The target is an ASCH/PUA domain-containing protein from Eubacteriales.

Target sequence: MVHELKILPEYFLAVIEGRKKFEIRKYDRDYQLGDVLFLKEWDREYTGSAVICEITYILHGGNYGLEKGYCILSIDVKMIGCVDISSKEDKTFIKKEDFEKAWNRWGRMI

Starting minibinder: KISMLLEVGKNIAVLMKFENGEIKSKVFFLDEDGRIIKEVDLEVTLYFDEEEDVYVVEVYDEDGKLIKRMKAKKFLVDAFLQ

Here is the predicted structure of the unmutated complex.
């Protein structure tokens, strides 16, 4: 499963630099181990930068001060890229389903 | 693990991965809705443009003709190549 999420520039930078290895999110969808997070940088609009992560561990809320209904997702960065590197007028995002197909056929290794 | 750089421009997406000091790529042609209409093994080059402070991704057809040039932010590619 691929989960598309927005990420603010400060956190995006920390993730791609390897300093932030987790995400805290509302448990409003069925996150599973091995699922993909498609984190798209967003600053009032999508900037065109993104990072692709695999979920490697899930801590559900209700313990350790984490509010019930939230979760912590451990992430392993798999891909860093620009989803829209041309001009703003030519911004085209690959569809989620098509990205999954390409990822499953060519991108997923090991 | 595989590290990949996804560059998406008008009608073309390039997936790249950096393995054992080598960059491997796959080119996908897209329609106006962002759907993949075909994938091909075309020559893809990556180089740094010092004047614009960006990396440039170039895609060549089978006859060696440049068919697409895309720019990527330096910090993204630098992180990819680590």
């Amino acid at each position: 499963m691929v989960h598309e999420l927005k990420i603010l520039p400060e956190y995006f930078l920390a993730v791609i630099e390897g300093r932030k290895k987790f995400e805290i999110r509302k448990y409003d969808r069925d996150y599973q181990l091995g699922d993909v997070l498609f984190l798209k940088e967003w600053d009032r609009e999508y900037t065109g930068s993104a990072v692709i992560c695999e979920i490697t561990y899930i801590l559900h809320g209700g313990n350790y001060g984490l509010e019930k209904g939230y979760c912590i997702l451990s992430i392993d960065v798999k891909m860093i890229g620009c989803v829209d590197i041309s001009s703003k007028e030519d911004k085209t995002f690959i569809k989620k389903e098509d990205f999954e197909k390409a990822w499953n056929r060519w991108g997923r290794m090991i | 693990k595989i590290s990949m750089l996804l560059e998406v421009g008008k009608n073309i997406a390039v997936l790249m991965k950096f393995e054992n000091g080598e960059i491997k790529s796959k080119v996908f042609f897209l329609d106006e809705d962002g759907r993949i209409i075909k994938e091909v093994d075309l020559e893809v080059t990556l180089y740094f443009d010092e004047e614009e402070d960006v990396y440039v991704v170039e895609v060549y057809d089978e006859d060696g003709k440049l068919i697409k040039r895309m720019k990527a932010k330096k910090f993204l590619v630098d992180a990819f190549l680590q």

All structures and binding outcomes here are computed predictions, and none comes from an assay.

## Design 1: Ile2Ser

Ile2Ser makes the binder a poorer predicted binder than the starting design. Ile2, in a loop ahead of the binder's first strand, only grazes target Lys78, yet with serine the complex cannot be placed reliably. So light a contact does not explain the loss.

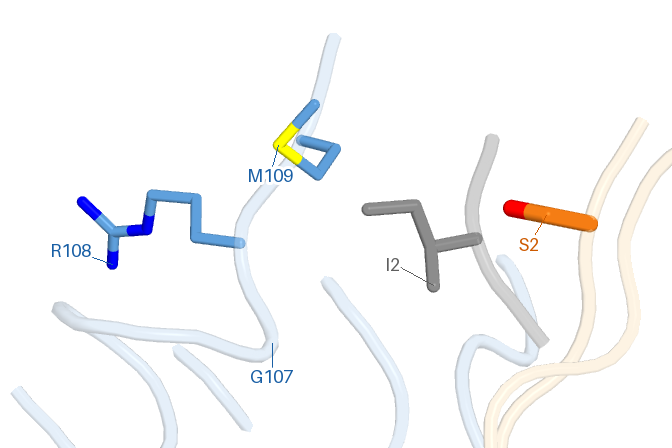
Ile2Ser overlaid on the earlier pose near target Gly107, Arg108 and Met109, with the old side chain gray, the new one orange and target residues blue. Each close-up shows one of several predicted models, with close polar atoms joined by dashes; a bond that most other predictions lack is treated as absent in the text.

## Design 2: Leu15Trp

Predicted binding is greatly improved by Leu15Trp, which becomes the current lead. On the binder's second strand, leucine rests against target Ala102 and Trp106, whereas tryptophan spans Met79 and Trp106. The pose shifts: binder Ser3 gains backbone pairing with target Ile80, while binder Lys17 and Leu30 lose contacts. The broad indole probably fills this hydrophobic site in a way that favors strand pairing.

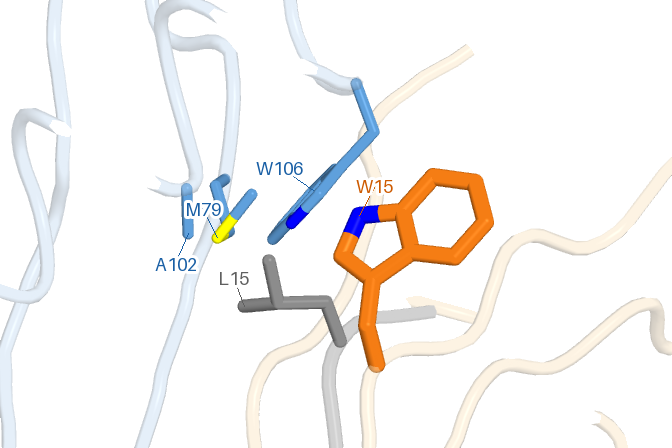
Leu15Trp with target Met79, Ala102 and Trp106.

## Design 3: Ser3Asn

Ser3Asn has a strongly negative predicted effect. Ser3, in the first strand, makes backbone hydrogen bonds with target Lys78 and Ile80. Asparagine keeps no stable contact, and neighboring Ile2 lets go of target Lys78. Asparagine is a poor strand former, which may loosen this end of the pairing.

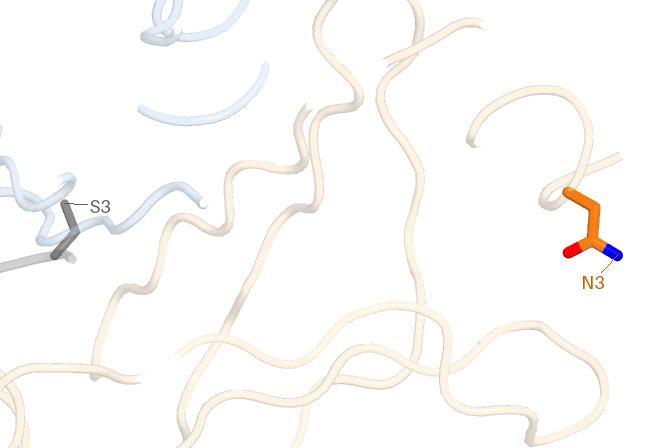
Ser3Asn, with the old binder overlaid on the new pose.

## Design 4: Leu6Arg

With Leu6Arg, predicted binding is sharply reduced. Leu6 lightly touches target Cys82 from the middle of the first strand, and arginine leaves the binder without a dependable pose. A long, charged side chain may be hard to accommodate beside the paired backbones.

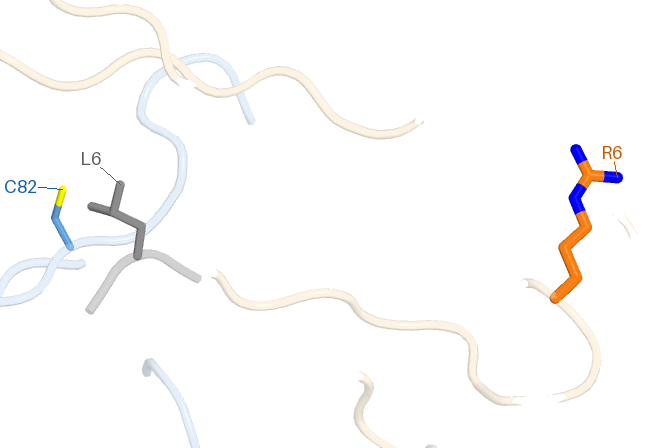
Leu6Arg overlaid on the earlier pose, with target Cys82.

## Design 5: Leu76Phe

Leu76Phe is inferior to the current lead by the score. From the binder's helix, leucine contacts target Phe12, Ile16 and Cys82. Phenylalanine keeps Cys82 but trades the other two for Ile80, and binder Phe75 also loses target Phe12. The rigid ring seems to fit this hydrophobic patch less well.

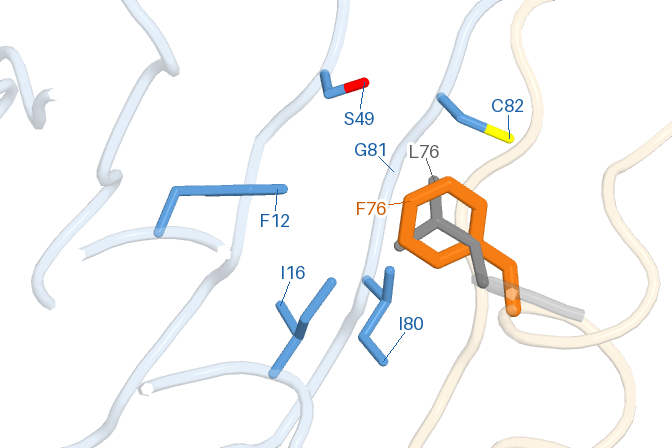
Leu76Phe with target Phe12, Ile16, Ile80 and Cys82.

## Design 6: Met70Tyr

Met70Tyr gives a much poorer predicted binder. Both side chains lie against target Asp84 from the binder's seventh strand, but with tyrosine, binder Leu5 and Glu7 lose target Phe93. The bulkier ring may disturb the neighboring strand's fit.

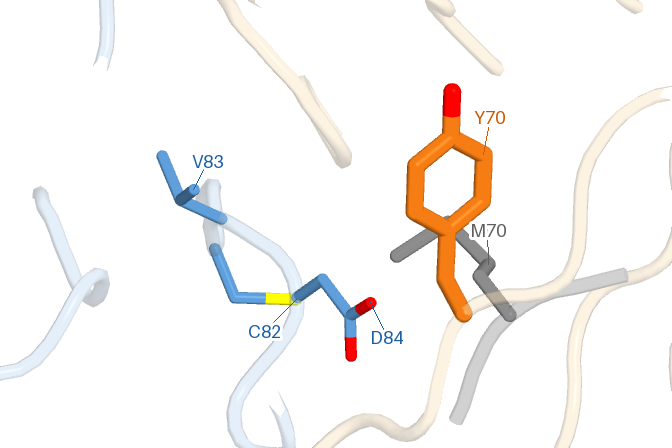
Met70Tyr with target Cys82, Val83 and Asp84.

## Design 7: Trp15Phe

The predicted effect of Trp15Phe is strongly negative. Phenylalanine sits against target Phe99 and Ala102 instead of Met79 and Trp106. The pose shifts, restoring some contacts of the starting design and pulling binder Ile2 off target Val77, Lys78 and Ile80. Aromatic character alone is apparently insufficient, and the size of tryptophan likely matters.

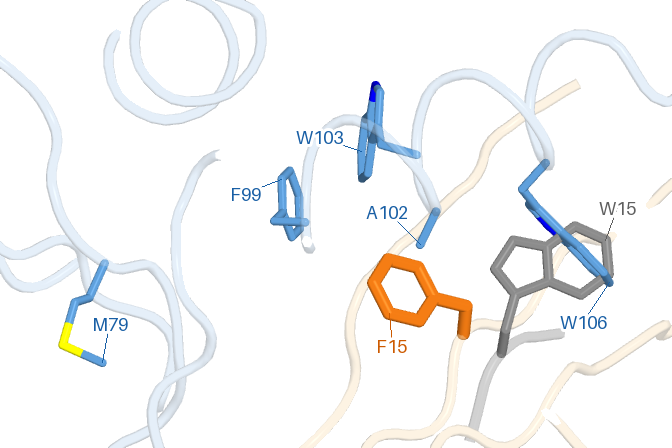
Trp15Phe with target Met79, Phe99, Ala102, Trp103 and Trp106.

## Design 8: Val8Ala

Val8Ala improves predicted binding and joins Trp15 in the current lead. At the end of the first strand, either residue only brushes target Asp84. Elsewhere, binder Met4 loses target Ile80 and binder Leu76 loses target Ile16. A smaller side chain might ease crowding, but the contacts do not account for the gain.

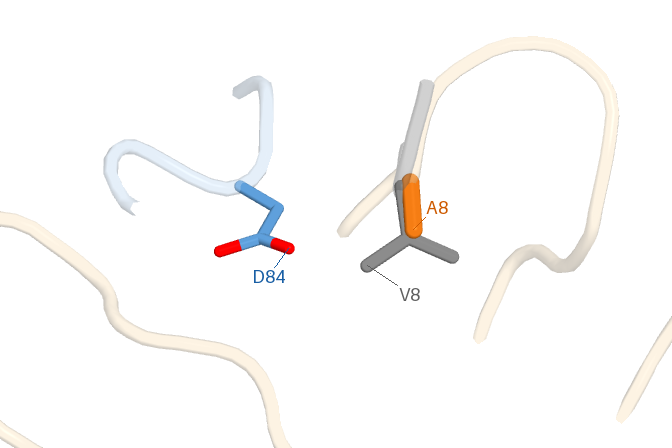
Val8Ala with target Asp84.

## Design 9: Ile36Val

Predicted binding is essentially unchanged by Ile36Val, so the lead keeps isoleucine. This binder loop residue swaps faint contacts with target Asp98 and Ala102 for equally faint ones with Arg105 and Trp106. It appears peripheral in this pose.

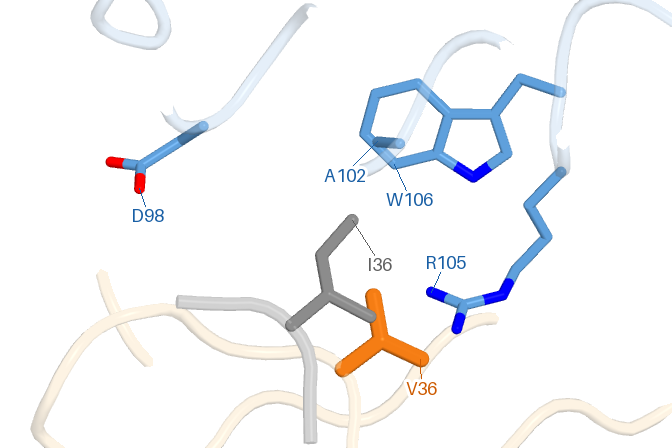
Ile36Val with target Asp98, Ala102, Arg105 and Trp106.

## Design 10: Trp15Leu

Trp15Leu, a reversion, is far inferior by the score. Leucine contacts target Phe99 and Trp103 rather than Met79, the pose shifts, and binder Ile2 again leaves target Val77, Lys78 and Ile80. As with phenylalanine, a smaller residue seems unable to hold the arrangement that tryptophan supports.

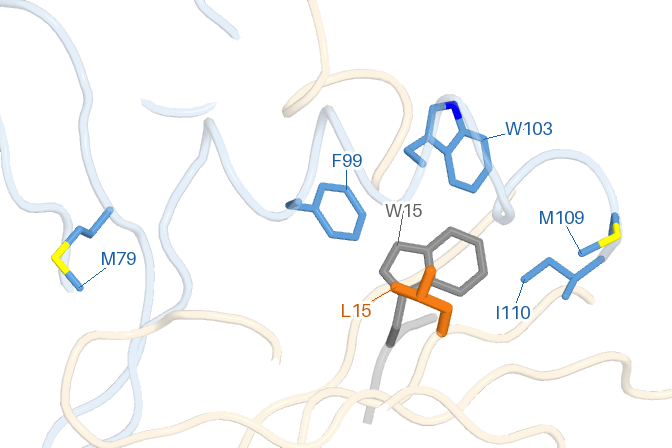
Trp15Leu with target Met79, Phe99, Trp103, Met109 and Ile110.

## Design 11: Phe80Trp

Phe80Trp greatly reduces predicted binding. The binder's helical Phe80 makes only marginal contact with target Ile80, and the tryptophan variant has no reliable placement. The larger ring could disrupt the helix's packing, though the contacts leave the cause open.

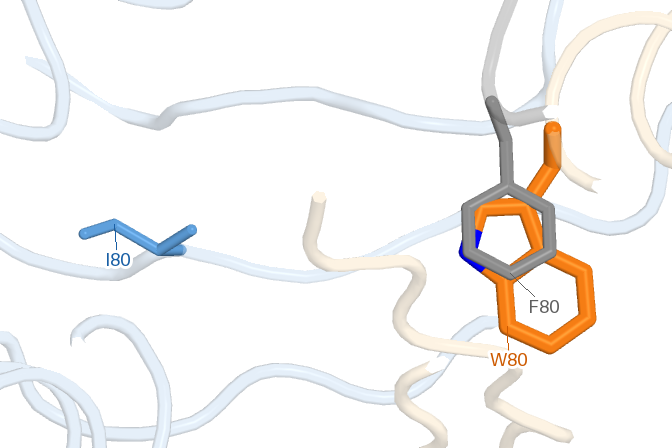
Binder Phe80Trp with target Ile80.

## Design 12: Glu7Asp

Glu7Asp yields a poorer predicted binder. Glu7, in the first strand, pairs with the backbone of target Cys82 and Asp84, contacts Phe93 and Ile94, and hydrogen-bonds to the Ile94 backbone. Aspartate keeps the pairing and Phe93 and picks up Val83, but loses Ile94 entirely. With the charge unchanged, shorter reach is the likely problem.

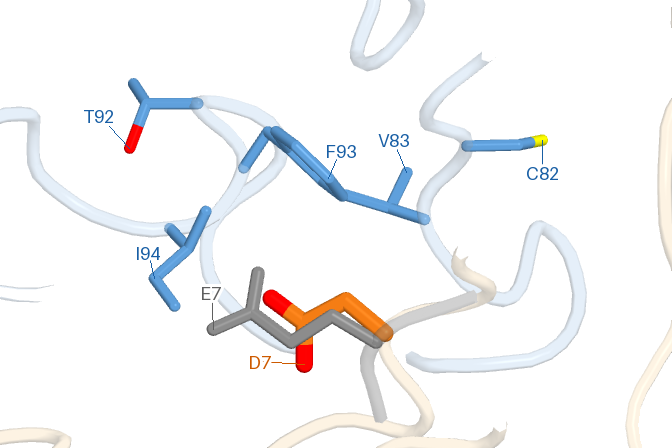
Glu7Asp with target Cys82, Val83, Thr92, Phe93 and Ile94.

## Design 13: Lys24Ala

Predicted binding drops steeply with Lys24Ala. On the binder's third strand, lysine just reaches target Ile110, and alanine just reaches Trp106. The pose shifts and binder Ile2 loses target Val77, Lys78 and Ile80. The slight local contacts do not explain so large an effect.

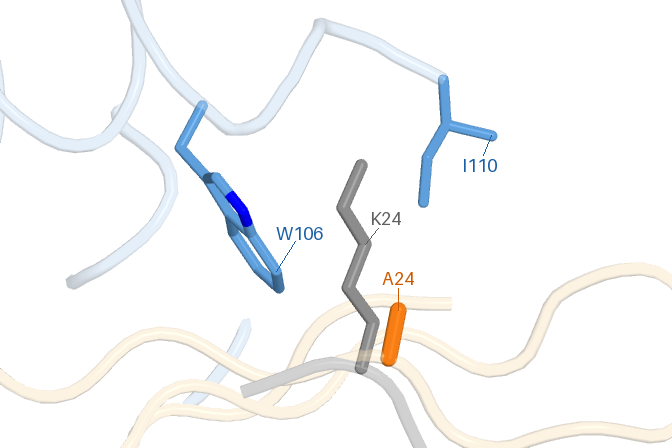
Lys24Ala with target Trp106 and Ile110.

## Design 14: Gly9Ala

Gly9Ala is much inferior by the score. Glycine, in the loop after the first strand, skims target Asp90, while alanine has no lasting contact. The binder repositions, with its Val14 pairing with target Cys82 and its Trp15 moving to target Phe38 and Ala50. The loop may need a backbone shape that glycine adopts more easily.

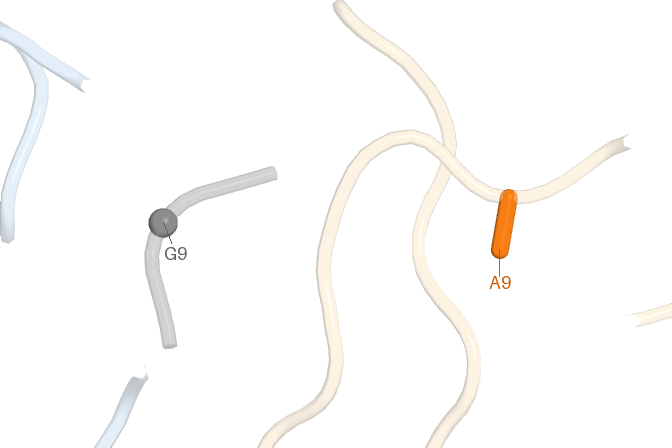
Gly9Ala, with the old binder overlaid on the new pose.

## Design 15: Leu5Phe

Leu5Phe has a large negative predicted effect. Leu5 nestles among target Met79, Phe93 and Phe99 while its backbone bonds to Ile80 and Cys82. Phenylalanine holds none of these contacts, and binder Glu7 loses target Phe93 and its hydrogen bond to Ile94. The pocket is probably too tight for the ring.

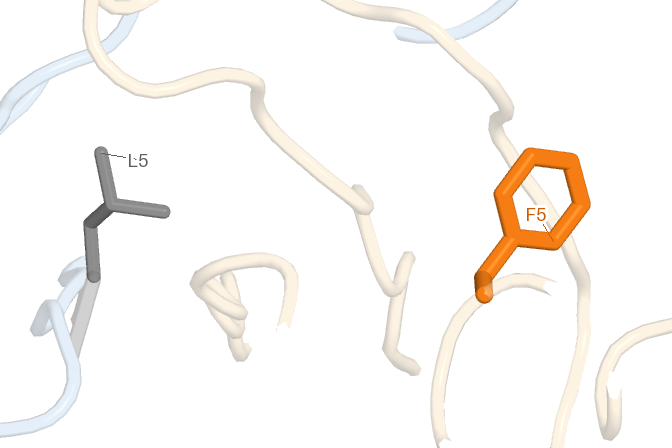
Leu5Phe, with the old binder overlaid on the new pose.

## Design 16: Glu7Lys

Glu7Lys is a better predicted binder and becomes the current lead, retaining Ala8 and Trp15. Like glutamate, lysine pairs with target Cys82 and Asp84 and contacts Phe93 and Ile94. It replaces the hydrogen bond to the Ile94 backbone with one to the Thr92 backbone, and adds a salt bridge to Asp90. Lysine plausibly supplies both the reach that aspartate lacks and a charge suited to this acidic target loop.

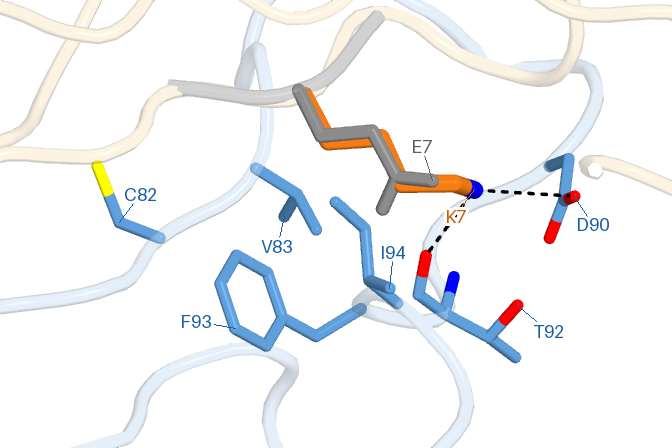
Glu7Lys with target Cys82, Val83, Asp90, Thr92, Phe93 and Ile94.

## Design 17: Ser3Gly

Ser3Gly reduces predicted binding severely. Serine pairs with target Lys78 and Ile80 and makes a further hydrogen bond to the Lys78 backbone, whereas the glycine variant finds no convincing pose. Glycine and asparagine both lack serine's hydroxyl and favor strands less, and either difference could matter.

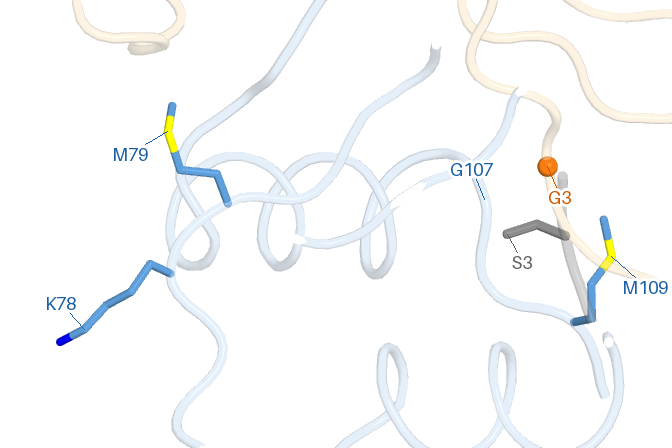
Ser3Gly with target Lys78, Met79, Gly107 and Met109.

## Design 18: Phe75Asn

Phe75Asn leaves predicted binding about the same and is not carried forward. From the binder's helix, phenylalanine covers target Phe12, Leu13 and Ile16, while asparagine only grazes the last two. Binder Trp15 also loses target Met79 and Trp103. New hydrogen bonds, from binder Gly9 to target Asp90 and binder Glu39 to target Trp106, may compensate.

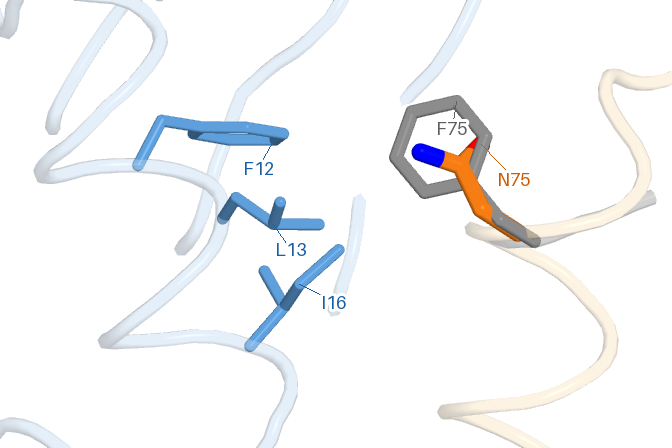
Phe75Asn with target Phe12, Leu13 and Ile16.

## What the target wants

The best design overall is Glu7Lys/Val8Ala/Leu15Trp, a far better predicted binder than the start, with a confidently modelled interface.

Final sequence: KISMLLKAGKNIAVWMKFENGEIKSKVFFLDEDGRIIKEVDLEVTLYFDEEEDVYVVEVYDEDGKLIKRMKAKKFLVDAFLQ

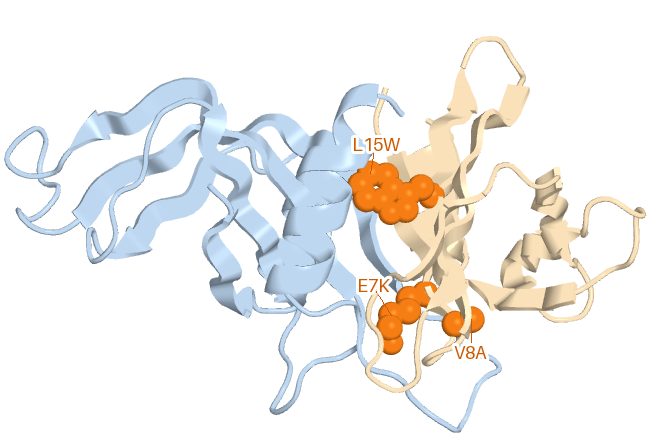
The final complex, with the target pale blue, the binder pale orange and the substituted side chains as orange spheres.

The predictions favor a binder strand that pairs through positions 3, 5 and 7 with the target backbone from Lys78 to Asp84. Along it, they prefer serine at 3, leucine at 5 against target Met79 and Phe93, and a long, positive side chain at 7 to reach target Asp90. Isoleucine at 2, leucine at 6, alanine at 8 and glycine at 9 each beat the alternative tried.

Hydrophobic contacts flank this strand. Tryptophan at binder position 15, lying between target Met79 and the helix bearing Trp103, brings the largest predicted gain. Leucine at binder position 76 suits the patch around target Phe12, Ile80 and Cys82.

The predictions argue against shrinking binder Trp15 or Lys24, placing poor strand formers at 3 or arginine at 6, shortening residue 7, and introducing larger aromatic side chains at 5, 70, 76 or 80. Binder positions 36 and 75 each tolerate the one substitution tested.